# A nanobody against a DNA alkylation repair protein

The target is a DNA alkylation repair protein from Bacillota, or possibly one domain of it. The site is a mostly helical surface that mixes hydrophobic and polar side chains.

Target sequence: MDKYNKMRILFEQYSNSEKAREMSKYMRNMFKFYGIPTPIRKSLYKDFLKEEKQSKQVDWNFLNQCFQDEHREFQYLVYDYLIKLNKFLSYEDISKIENYIRNKQWWDTIDFFDQELEPLG

Starting nanobody (VHH) sequence: QVQLQESGGGLVQAGGSLRLSCAASGSIASATLTTWYRQAPGKQREWVATMDKDGNKYYASSVEGRFTLSRDNAKNTVYLQMNSLKPEDTAVYYCNLVLGFDIYWGQGTQVTVSS

Co-folded model of the target and the binder:
Amino acid sequence: MDKYNKMRILFEQYSNSEKAREMSKYMRNMFKFYGIPTPIRKSLYKDFLKEEKQSKQVDWNFLNQCFQDEHREFQYLVYDYLIKLNKFLSYEDISKIENYIRNKQWWDTIDFFDQELEPLG
Amino acid sequence: QVQLQESGGGLVQAGGSLRLSCAASGSIASATLTTWYRQAPGKQREWVATMDKDGNKYYASSVEGRFTLSRDNAKNTVYLQMNSLKPEDTAVYYCNLVLGFDIYWGQGTQVTVSS
């Protein structure tokens, strides 16, 4: 089973419909969510990102699969992956990153990400 | 392959307490996540509580303040202390362990809370 499908199974296992509704509400219902709180989501792939960094190259096929998933948690994974492996990005990769930004309303992603880090009960 | 064995379920009156245990056949110190789920008859499986590798604990809003996770790495066991139990807590409780991409489930233990 490829890396994307393994991660999707983990995310589905940790989905929470009540949290998904809350997260979608904060984003004015523009995005689907699994409903995985940010600390749990980052914990799910912390070791995976460490292993990916040790390969010293970005797996663009994996990132494209993640980006195509309709759930917002995969967009956050794409972002966290690129931050983790940023030193292995080349100038030629800028167009790939630009395509991600254009397809997902970059300014909404930044604002939502900051709000998701604040605790809400 | 890791095997999980839950114990500590039973019948208890509302307001009572139970402590569930999940014993693993291997080390839990490297587990990515350890989680309790529950499932009542005719309902979807519901997330209850999760502990991450660093010991941070997260709870469903329906149980926060009443349930407490802990673990004993030397005994490879995770605990769920359930206080102030309500009839709506009645369910089969399942332990779940994630190691990398590998997912392990216990067989479940019945908790029944009478009114």
């Amino acid at each position: 089973m490829d890396k994307y499908n393994k991660m999707r199974i983990l995310f589905e296992q940790y989905s929470n419909s009540e949290k998904a509704r809350e997260m979608s509400k904060y984003m004015r219902n523009m995005f689907k969510f699994y409903g995985i709180p940010t600390p749990i989501r980052k914990s799910l792939y912390k070791d995976f990102l460490k292993e990916e960094k040790q390969s010293k190259q970005v797996d663009w096929n994996f990132l494209n699969q993640c980006f195509q998933d309709e759930h917002r948690e995969f967009q956050y994974l794409v972002y966290d992956y690129l931050i983790k492996l940023n030193k292995f990005l080349s100038y030629e990769d800028i167009s790939k990153i630009e395509n991600y930004i254009r397809n997902k309303q970059w300014w909404d992603t930044i604002d939502f990400f900051d709000q998701e880090l604040e605790p809400l009960g | 392959q890791v095997q999980l064995q839950e114990s500590g379920g039973g019948l208890v009156q509302a307001g009572g307490s139970l402590r569930l245990s999940c014993a693993a056949s291997g080390s839990i110190a490297s587990a990515t996540l350890t989680t309790w789920y529950r499932q009542a008859p005719g309902k979807q499986r519901e997330w209850v509580a999760t502990m991450d590798k660093d010991g941070n604990k997260y709870y469903a809003s329906s149980v926060e303040g009443r349930f407490t996770l802990s673990r004993d790495n030397a005994k490879n066991t995770v605990y769920l202390q359930m206080n102030s139990l309500k009839p709506e807590d009645t369910a089969v409780y399942y332990c779940n362990l994630v190691l990398g991409f590998d997912i392990y489930w216990g067989q479940g233990t019945q908790v029944t809370v009478s009114s």

All structures and binding effects here come from computation, not experiment. Residues are numbered sequentially along each chain, without an antibody numbering scheme.

One stretch of the target presents Lys6, Met7, Leu10, Gln13 and Tyr14; another presents Pro39, Ile40, Ser43, Leu44, Asp47 and Phe48. The binder meets them with its three CDR loops and some framework residues. Each variant is made from, and compared with, the working design, meaning the best so far.

## Leucine 33 to glycine, isoleucine 103 to leucine

In the starting binder, Leu33 of CDR1 rests against target Tyr14 and Leu44, and Ile103 of CDR3 against target Leu10 and Gln13. The prediction for this pair: probably a much worse binder.

No reliable binding arrangement emerges. Glycine plausibly leaves a hydrophobic gap, though the two effects cannot be separated.

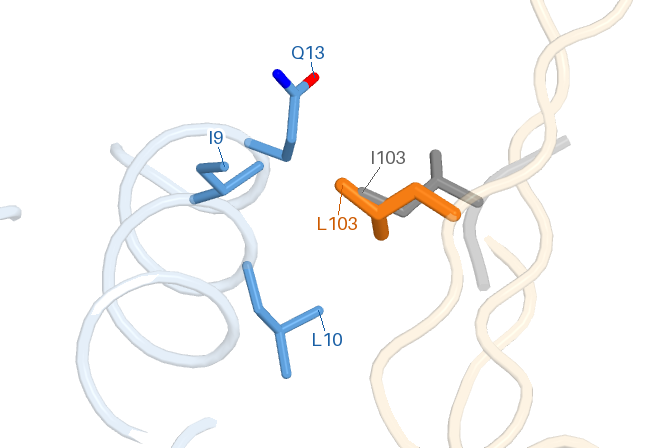
Isoleucine 103 to leucine near target Leu10 and Gln13, with the old side chain gray, the new one orange and target residues blue. In every panel, a dashed line is a polar contact in that particular model; only those that persist from model to model count as bonds in the text.

## Phenylalanine 101 to isoleucine

Phe101 in CDR3 lies across target Lys6, Met7, Leu10 and Phe48. Our calculations indicate that isoleucine here disfavors complex formation.

The binder can no longer be placed with confidence. A smaller, branched side chain probably cannot cover the patch that the flat ring spans.

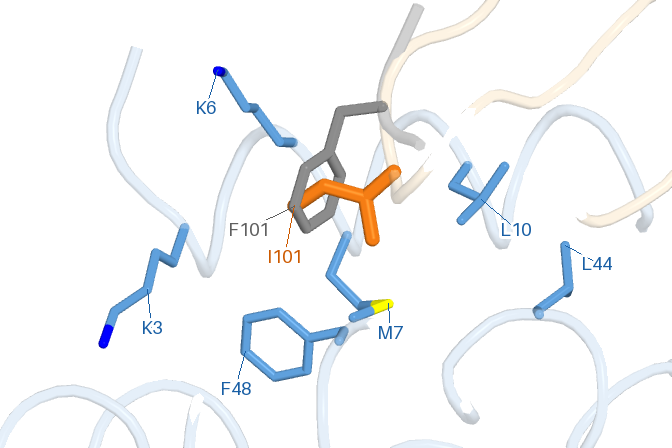
Phenylalanine 101 to isoleucine among target Lys6, Met7, Leu10 and Phe48.

## Leucine 33 to threonine, valine 98 to leucine

Binder Leu33 touches target Tyr14 and Leu44, while Val98 in CDR3 touches Leu10 and Tyr14. With both substitutions, the modelled association seems to hold, and the starting design stays.

Thr33 now meets target Ser43, and Leu98 reaches Leu10 and Leu44. Surrounding contacts shift: binder Thr32, for example, gains a hydrogen bond to target Asp47, while binder Thr35 loses its bond to Tyr14. The larger residue at 98 may compensate for the smaller one at 33.

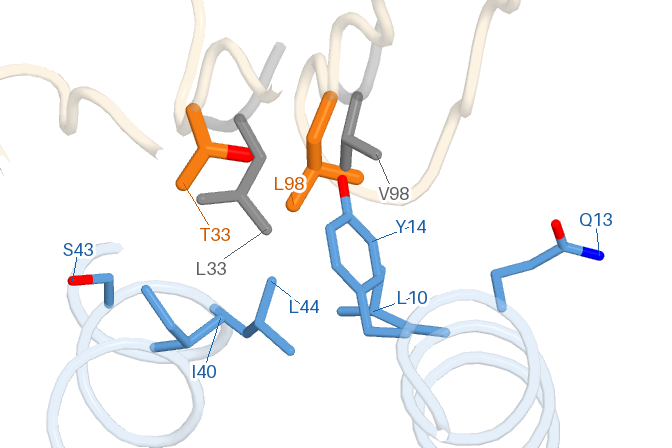
Leucine 33 to threonine and valine 98 to leucine, with target Leu10, Tyr14, Ser43 and Leu44.

## Lysine 53 to arginine, isoleucine 103 to valine

Lys53 in CDR2 forms a salt bridge with target Asp47, and binder Ile103 contacts Leu10 and Gln13. The computed verdict: probably a better binder. Both substitutions enter the working design.

Arg53 keeps the salt bridge, Val103 touches only Gln13, and binder Asp52 loses its hydrogen bond to target Ser43. Arginine's broad charged group may suit the carboxylate better, but the contacts do not clearly explain the gain.

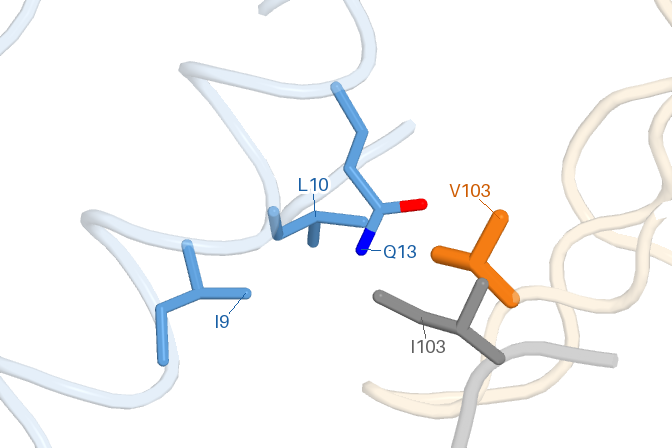
Isoleucine 103 to valine beside target Ile9, Leu10 and Gln13.

## Aspartate 52 to isoleucine, arginine 53 to glutamine

In CDR2, Asp52 now only grazes target Ser43, while Arg53 pairs with Asp47. Our calculations indicate that these substitutions together disfavor the complex.

Ile52 settles against Ser43, but Gln53 finds no lasting partner. Losing the salt bridge likely costs more than the new packing returns.

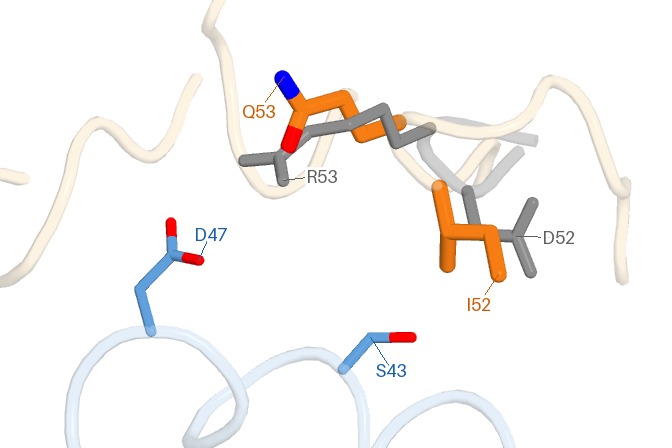
Aspartate 52 to isoleucine and arginine 53 to glutamine, with target Ser43 and Asp47.

## Threonine 32 to serine, aspartate 52 to leucine

Thr32 in CDR1 leans on target Leu44, and binder Asp52 hardly reaches Ser43. With these substitutions, the predicted association seems to improve greatly, and both are carried forward.

Ser32 makes a backbone hydrogen bond with target Ser43, and Leu52 fits against Pro39, Ile40 and Ser43. Replacing a poorly paired charge with a hydrophobic group plausibly suits this largely nonpolar patch, although neither substitution is tested alone.

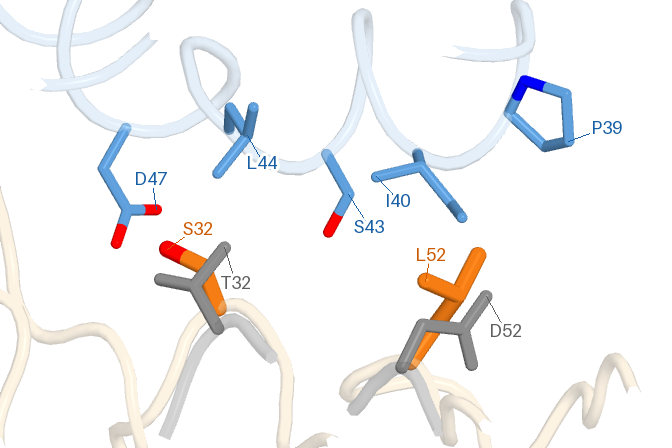
Threonine 32 to serine and aspartate 52 to leucine, with target Pro39, Ile40, Ser43 and Leu44.

## Leucine 33 to valine, valine 103 to histidine

Binder Leu33 bridges target Tyr14 and Leu44, and binder Val103 touches Gln13. The prediction for the pair: probably a far worse binder.

Val33 keeps those partners and adds Ser43, and His103 still meets Gln13. Binder Asn96 and Val98 gain contacts, but Ser32 loses its backbone hydrogen bond. Valine may distort CDR1, or histidine may fit poorly; the contacts hardly explain so large a drop.

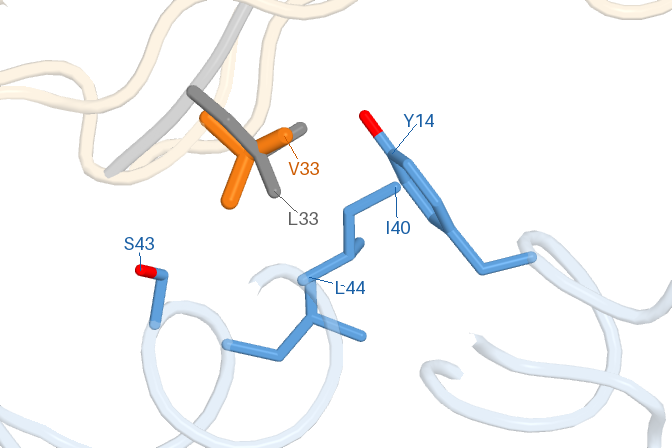
Leucine 33 to valine among target Tyr14, Ile40, Ser43 and Leu44.

## Leucine 33 to arginine

Here only binder Leu33 changes, at its contact with target Tyr14 and Leu44. Our calculations indicate that arginine strongly disfavors complex formation.

The modelling yields no dependable complex. A long, charged side chain is probably hard to bury between these hydrophobic neighbors.

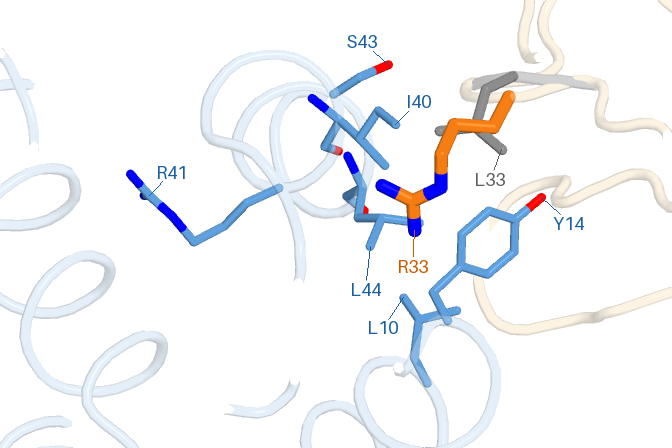
Leucine 33 to arginine, laid onto the earlier design's pose, near target Tyr14, Ile40, Arg41 and Leu44.

## Valine 98 to alanine

In the working design, Val98 contacts target Tyr14 and Leu44. With alanine, the computed association seems to improve, and the substitution is kept.

Ala98 retains Tyr14, and binder Phe101 regains contact with target Leu10, although binder Thr35 loses its hydrogen bond and packing with Tyr14. With Leu33 already covering target Leu44, a smaller residue at 98 may let CDR3 settle more comfortably.

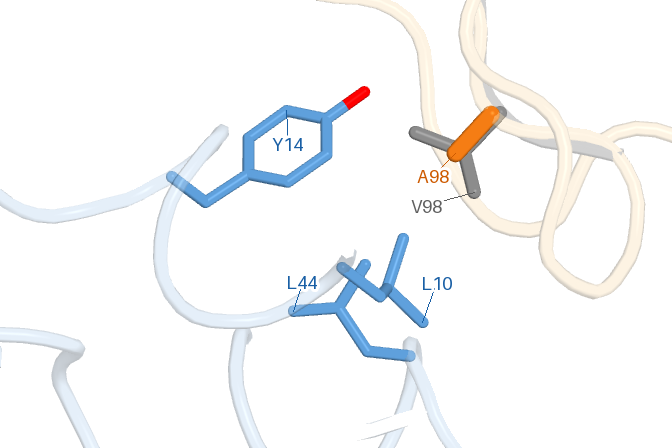
Valine 98 to alanine beside target Leu10, Tyr14 and Leu44.

## Serine 30 to arginine, aspartate 102 to serine

Ser30 in CDR1 brushes target Asp47, while Asp102 in CDR3 has no regular target partner. The modelled result: probably a neutral change, and neither is kept.

Neither new side chain engages the target consistently, which suggests that making the binder more positive achieves little without a well-placed partner.

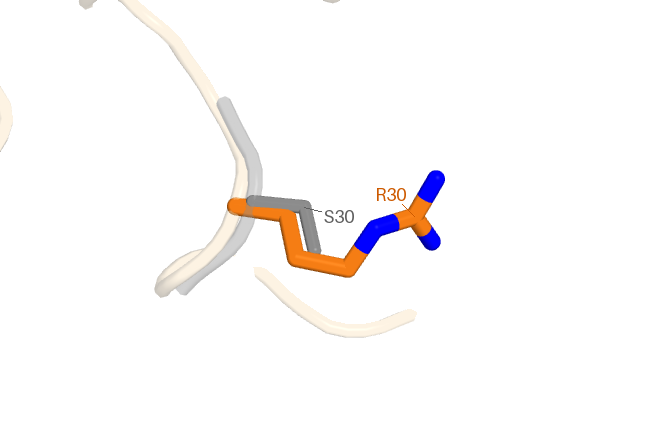
Serine 30 to arginine, with no target residue close enough to draw.

## Leucine 33 to tyrosine, alanine 98 to proline

Binder Leu33 and Ala98 both touch target Tyr14, and Leu33 also reaches Leu44. Our calculations indicate that this pair strongly disfavors binding.

The variant has no trustworthy placement on the target. Tyrosine may be too bulky, proline may strain the CDR3 backbone, or both.

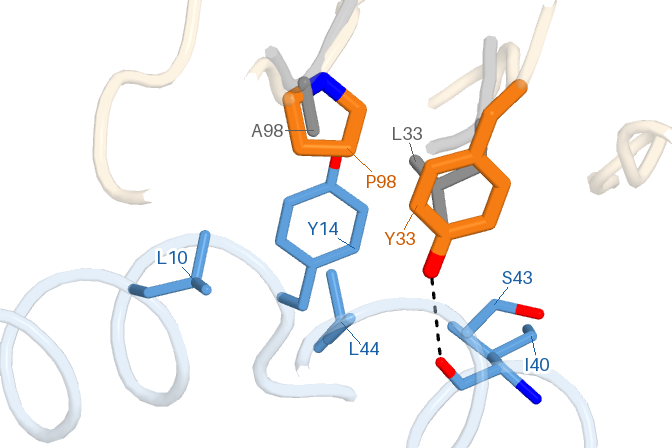
Leucine 33 to tyrosine and alanine 98 to proline, with target Leu10, Tyr14 and Leu44.

## Serine 30 to arginine

Binder Ser30, in glancing contact with target Asp47, now changes alone. With arginine, the predicted association seems to hold, and the working design keeps serine.

Arg30 also only skims Asp47 and forms no salt bridge, probably because the position is too peripheral.

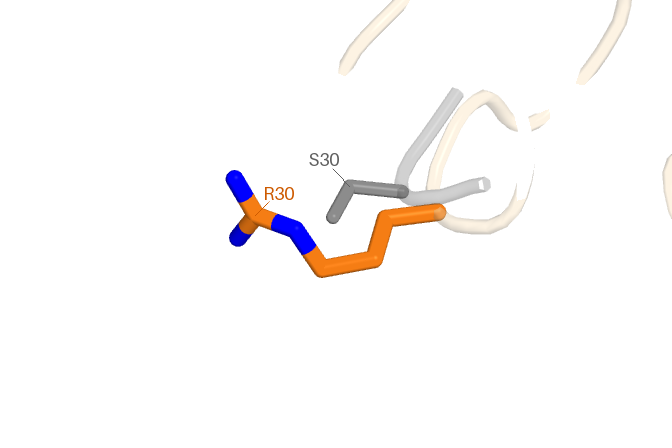
Serine 30 to arginine, with no target residue within drawing range.

## Threonine 34 to valine

Thr34 in CDR1 makes no sustained contact with the target. The prediction for valine: probably a neutral change, which is not adopted.

Val34 is equally uninvolved. It resembles threonine in shape and presumably points away from the interface.

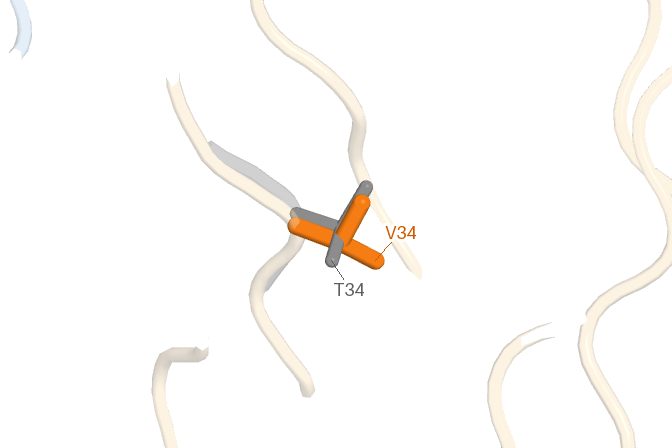
Threonine 34 to valine, with no target residue near enough to show.

## Aspartate 102 to serine

Binder Asp102 follows Phe101 but has no stable target contact itself. Our calculations indicate that serine is neutral toward complex formation, and aspartate stays.

Ser102 also lacks a partner, so this charge appears to matter little.

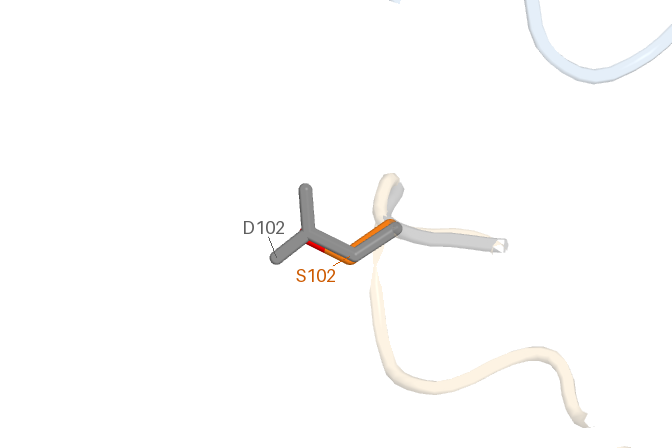
Aspartate 102 to serine, with no target residue close enough to appear.

## Serine 30 to arginine, leucine 33 to glycine

In CDR1, Ser30 lightly touches target Asp47, and Leu33 sits against Tyr14 and Leu44. With both substitutions, the modelled association seems to deteriorate sharply.

Arg30 has no steady partner, and Gly33 scarcely reaches Tyr14. Binder Asn96 and Val103 lose their packing against Tyr14, and Phe101 loses Leu10, although framework Tyr37 and Trp105 gain hydrogen bonds to target Gln13. Since Arg30 alone is predicted to be neutral, the missing leucine is the likely cause.

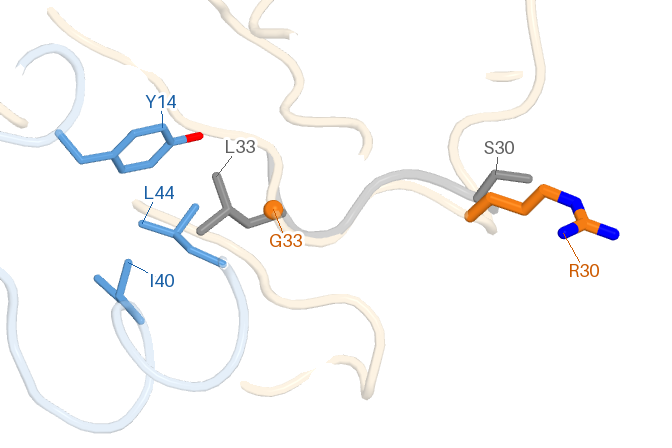
Leucine 33 to glycine and serine 30 to arginine, with target Tyr14, Ile40 and Leu44.

## Lysine 57 to threonine, leucine 99 to glutamate

Neither Lys57 in CDR2 nor Leu99 in CDR3 holds a lasting target contact. The computed verdict: probably a neutral change, and the working design stands.

Thr57 and Glu99 also stay out of the interface, which likely explains why the altered charges are tolerated.

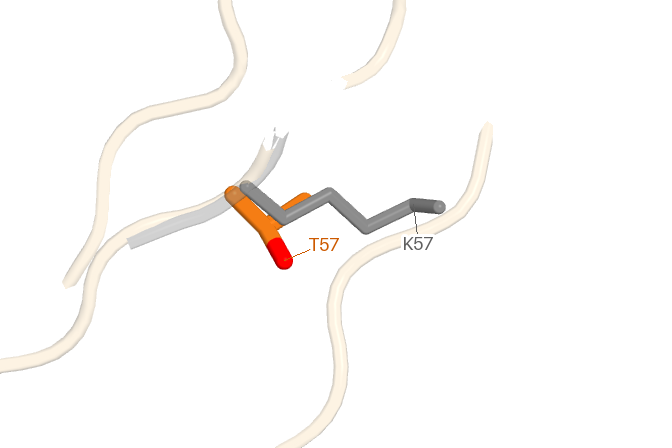
Lysine 57 to threonine, with no target residue near enough to draw.

## What this target wants from a binder

The best design carries threonine 32 to serine, aspartate 52 to leucine, lysine 53 to arginine, valine 98 to alanine and isoleucine 103 to valine. It is predicted to bind far better than the start, with a confidently modelled interface.

Final sequence: QVQLQESGGGLVQAGGSLRLSCAASGSIASASLTTWYRQAPGKQREWVATMLRDGNKYYASSVEGRFTLSRDNAKNTVYLQMNSLKPEDTAVYYCNLALGFDVYWGQGTQVTVSS

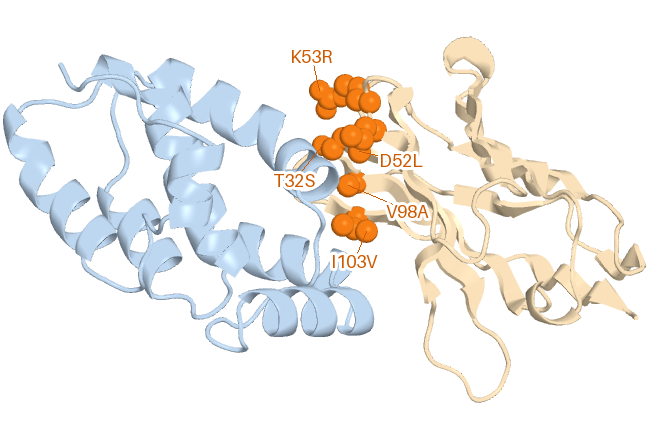
The whole final complex, with the target pale blue, the binder pale orange and side chains that differ from the start as orange spheres.

The predictions favor a hydrophobic center, with binder Leu33 against target Tyr14 and Leu44, and the aromatic Phe101 across Lys6, Met7, Leu10 and Phe48. Around target Tyr14, they favor a small binder residue at 98 when Leu33 is present, accompanied by a compact Val103 and a hydrogen bond from Asn96.

Along the target's other stretch, the favored binder puts hydrophobic Leu52 against Pro39 and Ile40, a backbone hydrogen bond between Ser32 and Ser43, and positive Arg53 opposite Asp47. These three, like Val103, arrive in paired substitutions, so their individual contributions remain uncertain.

The substitutions tried at binder positions 30, 34, 57, 99 and 102 make little predicted difference. The predictions argue against removing the ring at 101 and, less directly, the charge at 53. Above all, they discourage replacing Leu33: every such variant fares far worse, except the one that pairs threonine there with a larger leucine at 98.